# Antibody Fv variants against an RNA-binding protein from Bacteria division TA06

Target: MMSPEHIRAILERVVKGLDLERGMREQGAVLSWDEVVGERVACCTRAVAIRRSVLFVEVESSAWMHELVFLKPMIVKRLNERLGAGTVRDIVFSVVKRSWTGEGVNRV

Starting Fv, heavy chain (HC) and light chain (LC), each numbered sequentially: VH: QVQLKESGPGLVQPSQTLSLTCTVSGFSLTDYGVNWVRQATGRGLEWMGGVLPQGTKLYNSALKSRLTITRDTSKSQVFLKMHSLQSEDTATYYCARLARDPETDRFAFDAWGQGTTVTVSS VL: DIQMTQSPASLSASLGETVTIECRASEDIKSYLAWYQQKPGKSPQLLIYNADTLHTGVPSRFSGSGSGTQYSLKINSLQSEDVASYFCQHGYGDHLTFGGGTKLELK

The predicted pose of the binder on its target:
Amino acid sequence: MMSPEHIRAILERVVKGLDLERGMREQGAVLSWDEVVGERVACCTRAVAIRRSVLFVEVESSAWMHELVFLKPMIVKRLNERLGAGTVRDIVFSVVKRSWTGEGVNRV
Amino acid sequence: QVQLKESGPGLVQPSQTLSLTCTVSGFSLTDYGVNWVRQATGRGLEWMGGVLPQGTKLYNSALKSRLTITRDTSKSQVFLKMHSLQSEDTATYYCARLARDPETDRFAFDAWGQGTTVTVSS
Amino acid sequence: DIQMTQSPASLSASLGETVTIECRASEDIKSYLAWYQQKPGKSPQLLIYNADTLHTGVPSRFSGSGSGTQYSLKINSLQSEDVASYFCQHGYGDHLTFGGGTKLELK
Repeated sequence: MMSPEHIRAILERVVKGLDLERGMREQGAVLSWDEVVGERVACCTRAVAIRRSVLFVEVESSAWMHELVFLKPMIVKRLNERLGAGTVRDIVFSVVKRSWTGEGVNRV
Repeated sequence: QVQLKESGPGLVQPSQTLSLTCTVSGFSLTDYGVNWVRQATGRGLEWMGGVLPQGTKLYNSALKSRLTITRDTSKSQVFLKMHSLQSEDTATYYCARLARDPETDRFAFDAWGQGTTVTVSS
Repeated sequence: DIQMTQSPASLSASLGETVTIECRASEDIKSYLAWYQQKPGKSPQLLIYNADTLHTGVPSRFSGSGSGTQYSLKINSLQSEDVASYFCQHGYGDHLTFGGGTKLELK
């Protein structure tokens, strides 16, 4: 017969495992950005972080921001199809002037 | 003055390819998307597809197998080609500017061409 | 694809009356909705976007409302120049869909 302390310890491990799983799925959004948006968009954008299911993406120009804001619902849908429902709730775009290589995610 | 004007043939035969041109002025195609919308006589409006400012193309899934949208930004022109025309493709074809409201990030067609009527003879 | 159902299909009203046109989406479109006016023989013109925001130059007797799946266009104090067809349109996702339209006539 398990004690209350044993039940508590099992529940804590389950909760911790679920938090890690969610964290890994969320970081998958940053890593998957380039593949989801395709090469042409990827070379002019950079997924930099995710917080509370909000993906932060840097873009090279306001013209790219205009285009990607229009496409945002579709991009969120594709990310979640890949990573699991509800993984990405929103995307926030910022215009940042920097050297754009199209190579990586999670730089800086 | 923002203007859009559609041009192309008024009469086409079944199975032929439709080619339309939208010529715009008063704005740059690198700043605004342009889309094609058609309207059969006595019917509603049907979005066909468009091109966004950075060149991304969107197509109505029902039409994408036979529809190609391209542009020449230096000539301020957007092109529509649609293959395998049928009598149900008889419609007025519009091009329209897709604009973003920066406060709400919502989009709408804030300027339209006069339309060009295309009849597919049966 | 999201279906848009617009009602009524036609409407007759007298000058000075208030009329309401309804638009229902098959799923939540989060106020990604616009209204267009098309006068006979003319191209459509933008009236309202974001469900309730008047486009520049549109008379204040036009108003939009709604959220989720249900949206309305209201015309207060109908004028003769309001004789037109009216279309709702959603832009949620990478597809755009128009409602079937409402033809407004004077009695």

All structures and binding effects described here were computed, not measured.

## HC Asp31 to Gly

Our model estimated that glycine in place of HC Asp31, in CDR-H1, left binding about unchanged. The aspartate had only grazed target His66, and the glycine's backbone hydrogen bond to it brought no clear benefit. The starting design remained the incumbent.

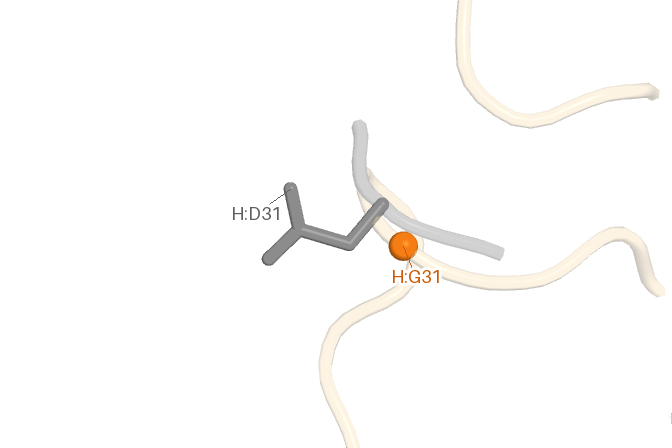
Glycine in place of HC Asp31, with old side chains gray, new ones orange and target residues blue throughout, though none lies close enough to appear here. Only one of the repeated predictions is pictured each time, with dashes for its possible hydrogen bonds; only those that persist from model to model count as bonds in the text.

## HC Leu98 to Val, Arg100 to Glu and Phe107 to Arg

Carrying valine in place of HC Leu98, glutamate in place of HC Arg100 and arginine in place of HC Phe107, the binder was predicted to attach less firmly. The original CDR-H3 residues had together covered target His66, Val69 and Phe70. The variant had no reliable pose, and no single substitution could be blamed.

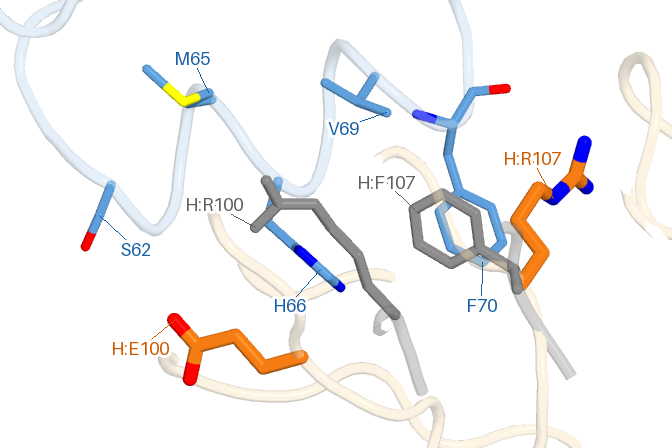
Glutamate in place of HC Arg100 and arginine in place of HC Phe107, near target His66, Val69 and Phe70.

## LC Tyr92 to Asn

For asparagine in place of LC Tyr92, the model expected binding to hold roughly steady. Both CDR-L3 side chains rested against target Pro73, suggesting that the aromatic ring was dispensable. The substitution was not kept.

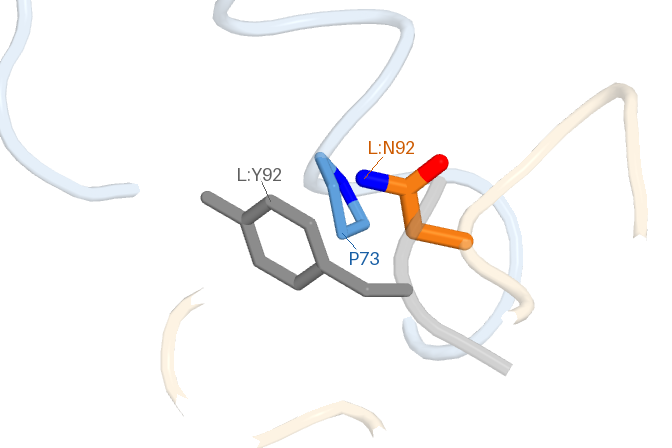
Asparagine in place of LC Tyr92, beside target Pro73.

## HC Leu52 to Tyr, HC Phe107 to Asp and LC Asp94 to Ser

Our model estimated that tyrosine in place of HC Leu52, aspartate in place of HC Phe107 and serine in place of LC Asp94 greatly diminished binding. The leucine and phenylalanine had both lain against target Phe70, and LC Asp94 against target Met74. No dependable pose emerged; disturbing both hydrophobic contacts was a plausible cause.

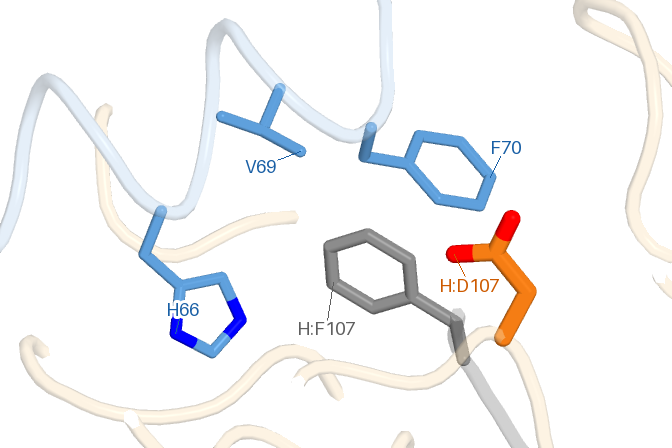
Aspartate in place of HC Phe107, overlaid on the earlier pose with target His66, Val69 and Phe70.

## HC Thr56 to Trp

With tryptophan in place of HC Thr56, the binder was expected to attach far less firmly, and could not be placed with confidence. This CDR-H2 threonine had hydrogen-bonded to target Arg40 and Glu67. A bulky indole would remove its hydroxyl and probably crowd the site.

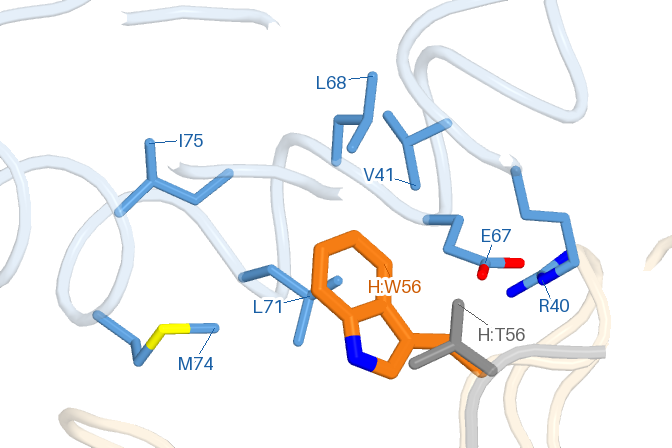
Tryptophan in place of HC Thr56, overlaid on the earlier pose near target Arg40, Glu67 and Leu71.

## HC Leu52 to Ile, Pro53 to Leu and Leu58 to Ala

For isoleucine in place of HC Leu52, leucine in place of HC Pro53 and alanine in place of HC Leu58, the model expected binding to fall sharply. The originals had fitted against a target helix at His66, Glu67, Phe70 and Leu71. The pose became uncertain although all the replacements were nonpolar, hinting that shape mattered too.

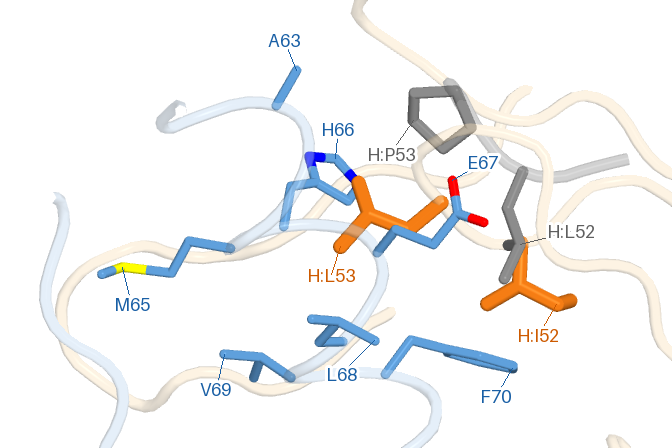
Isoleucine in place of HC Leu52 and leucine in place of HC Pro53, overlaid on the earlier pose near target His66, Glu67 and Phe70.

## HC Leu52 to Tyr

Our model estimated that tyrosine in place of HC Leu52, on its own, greatly diminished binding and left no trustworthy pose. Leucine had nestled among target Glu67, Phe70 and Leu71, where a longer, rigid ring probably could not fit.

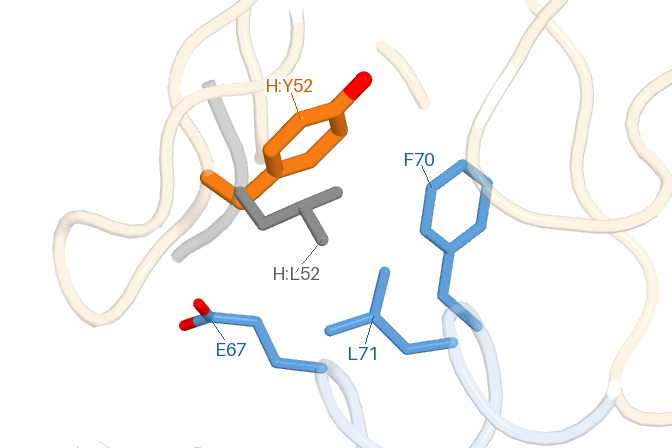
Tyrosine in place of HC Leu52, with target Glu67, Phe70 and Leu71.

## LC Tyr92 to Gly

Carrying glycine in place of LC Tyr92, the binder was predicted to attach more firmly. Packing against target Pro73 dwindled, but neighboring LC Gly93 gained a backbone-to-backbone hydrogen bond with target Phe70. Since asparagine had made little difference, glycine's flexibility or lack of a side chain may have let the loop settle closer. This variant became the incumbent.

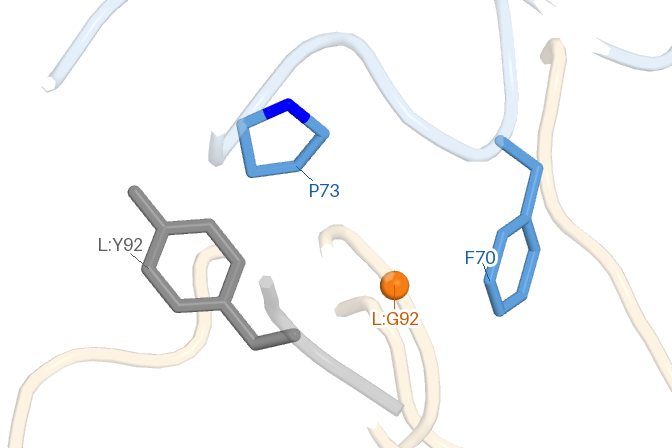
Glycine in place of LC Tyr92, near target Phe70 and Pro73.

## HC Phe107 to Lys

For lysine in place of HC Phe107, the model expected binding to fall steeply, with no credible pose. The ring had covered target His66, Val69 and Phe70, a largely nonpolar patch that likely suited a charge poorly. The earlier variants with arginine or aspartate here fitted that reading.

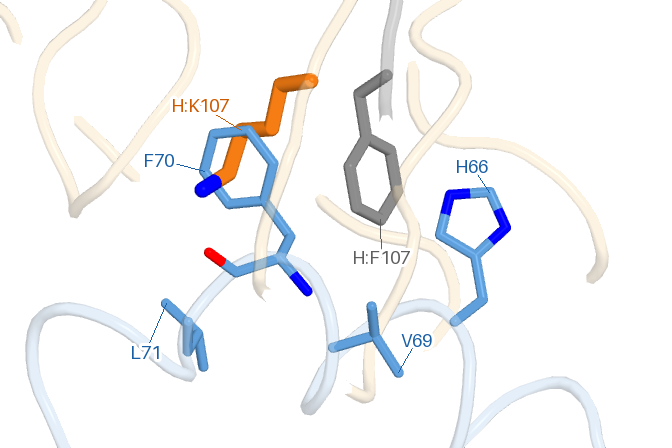
Lysine in place of HC Phe107, overlaid on the earlier pose with target His66, Val69 and Phe70.

## HC Gln54 to Met

Our model estimated that methionine in place of HC Gln54 boosted binding. It gave up glutamine's hydrogen bond to target Trp64 but kept the backbone bonds to target Arg40 and Glu67 and the packing against Ala63, Trp64 and Glu67. A flexible nonpolar chain perhaps suited that surface better than an amide. The new incumbent carried HC Met54 and LC Gly92.

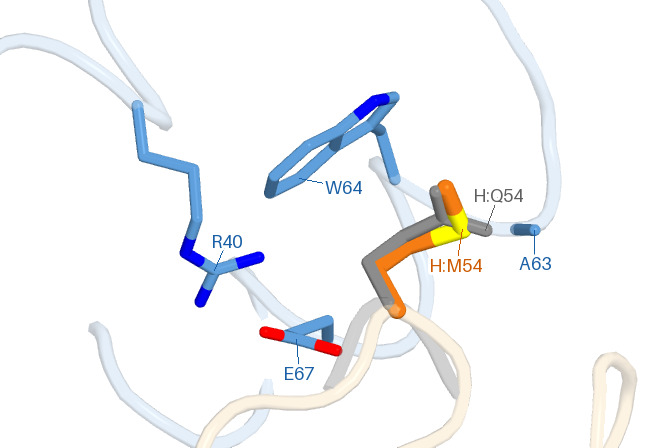
Methionine in place of HC Gln54, among target Arg40, Ala63, Trp64 and Glu67.

## HC Pro53 to Lys

With lysine in place of HC Pro53, the binder was expected to attach less firmly. Proline had leaned on target His66; lysine reached target Ala63 and hydrogen-bonded to His66 and, through its backbone, Glu67. However, HC Asp31 and HC Phe107 lost their hold on His66, and HC Arg100 left target Val69. Those losses, perhaps with reduced loop rigidity, apparently outweighed the gains.

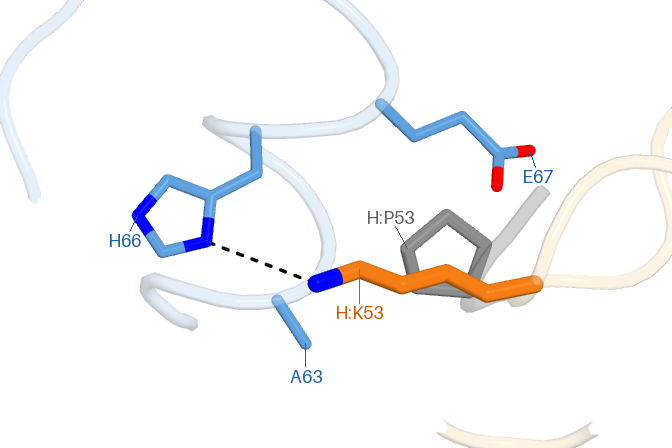
Lysine in place of HC Pro53, with target Ala63, His66 and Glu67.

## HC Ala99 to Ser, LC Asp94 to Glu and LC Leu96 to Trp

For serine in place of HC Ala99, glutamate in place of LC Asp94 and tryptophan in place of LC Leu96, the model expected binding to fall. The glutamate added a salt bridge to target Arg78, but tryptophan lost leucine's packing on target Phe70, which the serine only brushed. HC Asp31, Pro53 and Phe107 also disengaged from target His66. The salt bridge did not rescue the combination.

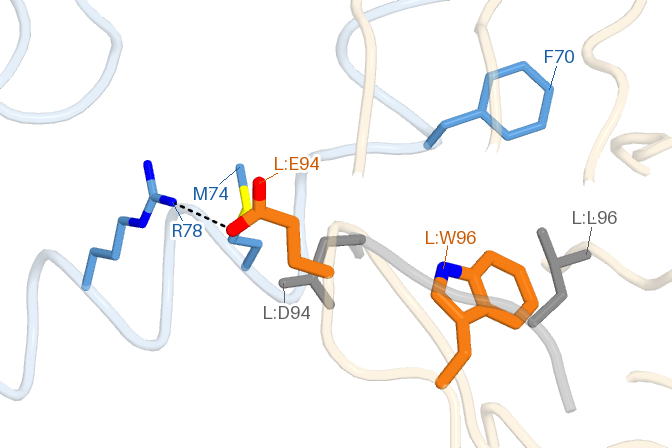
Glutamate in place of LC Asp94 and tryptophan in place of LC Leu96, with target Phe70, Met74 and Arg78.

## HC Met54 to Leu, LC Tyr32 to Leu and LC Gly92 to Met

Our model estimated that leucine in place of HC Met54, leucine in place of LC Tyr32 and methionine in place of LC Gly92 greatly diminished binding. The variant replaced both retained substitutions and removed a ring that had rested on target Pro73. Its pose was unresolved, and the effects could not be separated.

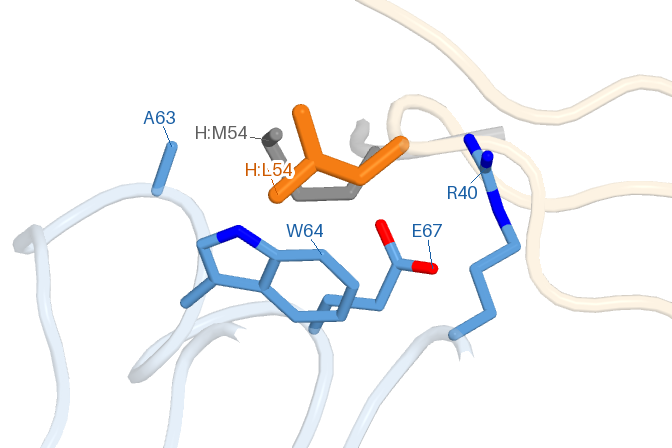
Leucine in place of HC Met54, with target Arg40, Ala63, Trp64 and Glu67.

## HC Leu52 to Arg

Carrying arginine in place of HC Leu52, the binder was predicted to attach far less firmly. Despite the opposite charge of nearby target Glu67, no convincing pose formed. As with tyrosine, the space beside target Phe70 and Leu71 seemed to reject a larger, more polar residue.

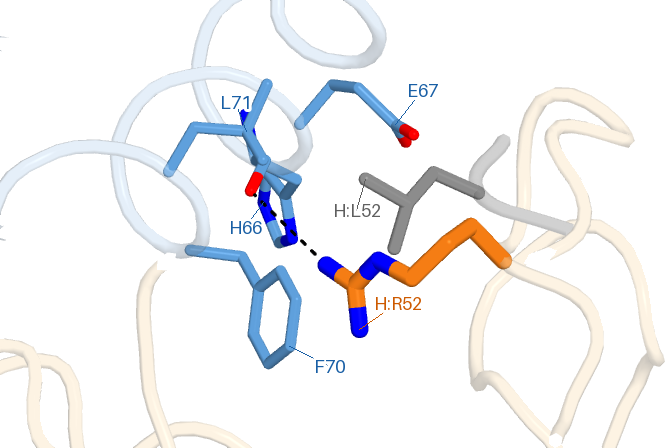
Arginine in place of HC Leu52, near target Glu67, Phe70 and Leu71.

## LC Lys30 to Arg

For arginine in place of LC Lys30, the model expected binding to stay about level. Neither residue made lasting contact with the target from this CDR-L1 position, and the incumbent stood.

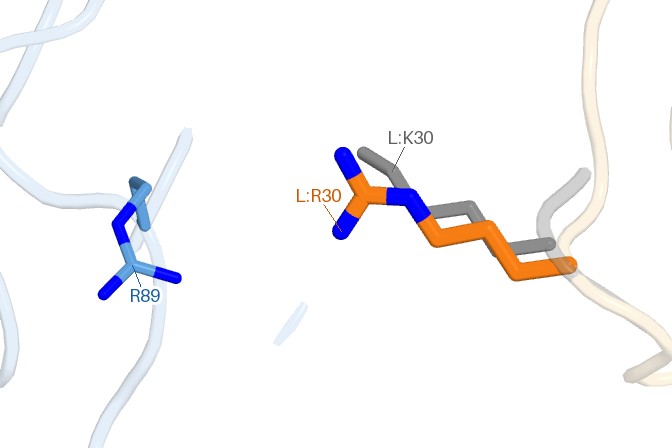
Arginine in place of LC Lys30, near target Arg89.

## HC Ala99 to Ser

Our model estimated that serine in place of HC Ala99 alone diminished binding. Neither residue touched the target consistently, so the effect was probably indirect. HC Thr56 gained contact with target Leu71, while HC Asp31 lost its backbone bond to target His66, as in the earlier variant containing this serine.

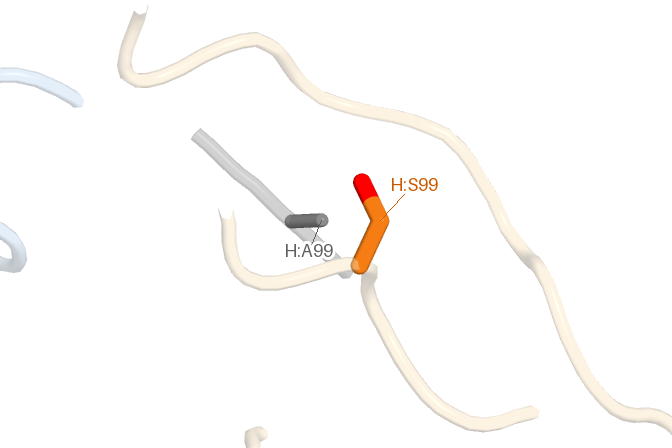
Serine in place of HC Ala99, with no target residue near enough to draw.

## HC Leu98 to Ile

With isoleucine in place of HC Leu98, the binder was expected to attach less firmly. Both isomers met target Phe70, so the contacts did not explain the loss. Branching next to the backbone, shared by the valine tried earlier, may have fitted poorly.

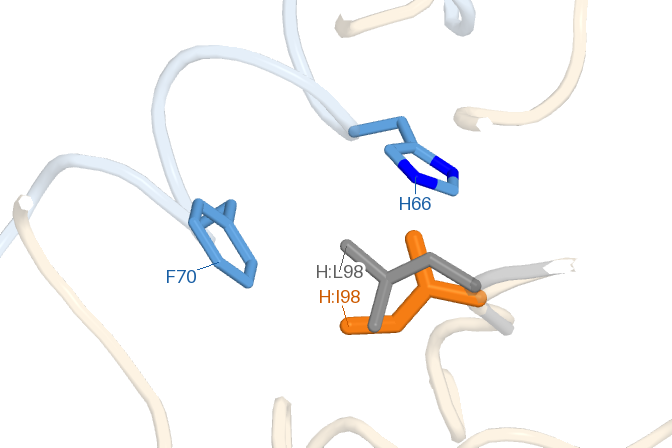
Isoleucine in place of HC Leu98, with target His66 and Phe70.

## LC Lys30 to Arg, Gly91 to Leu and Leu96 to Trp

For arginine in place of LC Lys30, leucine in place of LC Gly91 and tryptophan in place of LC Leu96, the model expected binding to rise. The pose shifted, and the arginine now hydrogen-bonded to the backbone of target Arg89. The new leucine and tryptophan only skimmed target Pro73 and Phe70, respectively.

HC Pro53 gained target Phe70, HC Thr56 gained Leu71, and HC Leu58 moved from Phe70 to Met74, while HC Phe107 left His66 and Val69. The arginine alone had been neutral, and the gain could be credited only to the combination, which became the incumbent.

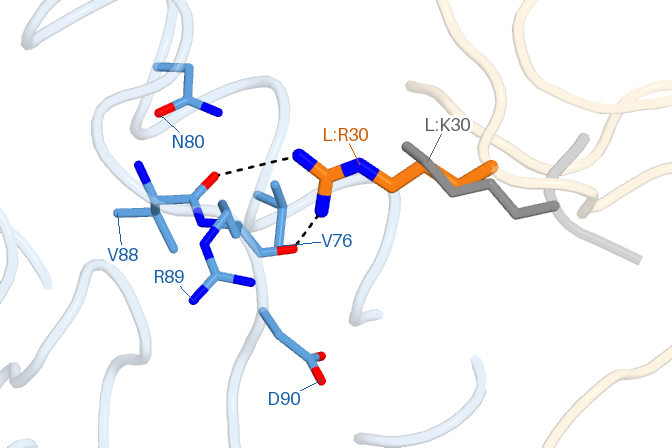
Arginine in place of LC Lys30, near target Val76, Arg89 and Asp90.

## The final design

This last incumbent was the best overall, with a confidently modelled interface and far stronger predicted binding than the start. It carried HC Met54 and LC Arg30, Leu91, Gly92 and Trp96.

Final sequence: VH: QVQLKESGPGLVQPSQTLSLTCTVSGFSLTDYGVNWVRQATGRGLEWMGGVLPMGTKLYNSALKSRLTITRDTSKSQVFLKMHSLQSEDTATYYCARLARDPETDRFAFDAWGQGTTVTVSS VL: DIQMTQSPASLSASLGETVTIECRASEDIRSYLAWYQQKPGKSPQLLIYNADTLHTGVPSRFSGSGSGTQYSLKINSLQSEDVASYFCQHLGGDHWTFGGGTKLELK

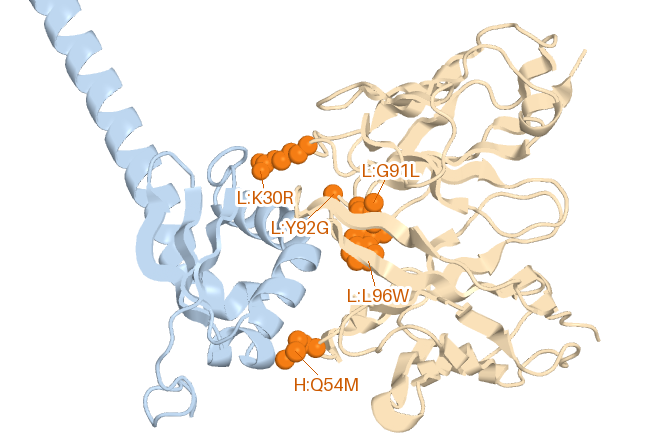
The final complex, with the target pale blue, the binder pale orange and the side chains changed from the start as orange spheres.

## What the predictions favored

The interface centered on the target helix around Phe70. There the predictions favored well-fitted nonpolar side chains: leucine at HC 52 and 98, proline at HC 53 and phenylalanine at HC 107. Toward target Arg40, Trp64 and Glu67, they favored methionine at HC 54 and the small, hydrogen-bonding threonine at HC 56.

On the light chain, glycine was preferred at LC 92, with Arg30, Leu91 and Trp96 supported only as a set. The final model also paired LC Glu27 with target Lys77 and LC Asp94 with target Arg78, although that aspartate lay near the like charge of target Glu81. Neither pairing was tested alone.

The predictions argued against larger, more polar residues at HC 52, bulk at HC 56, charge at HC 107 and lysine at HC 53. Even isoleucine at HC 98 and serine at HC 99 were disfavored, and new polar contacts did not pay when existing packing around target His66 and Phe70 was lost.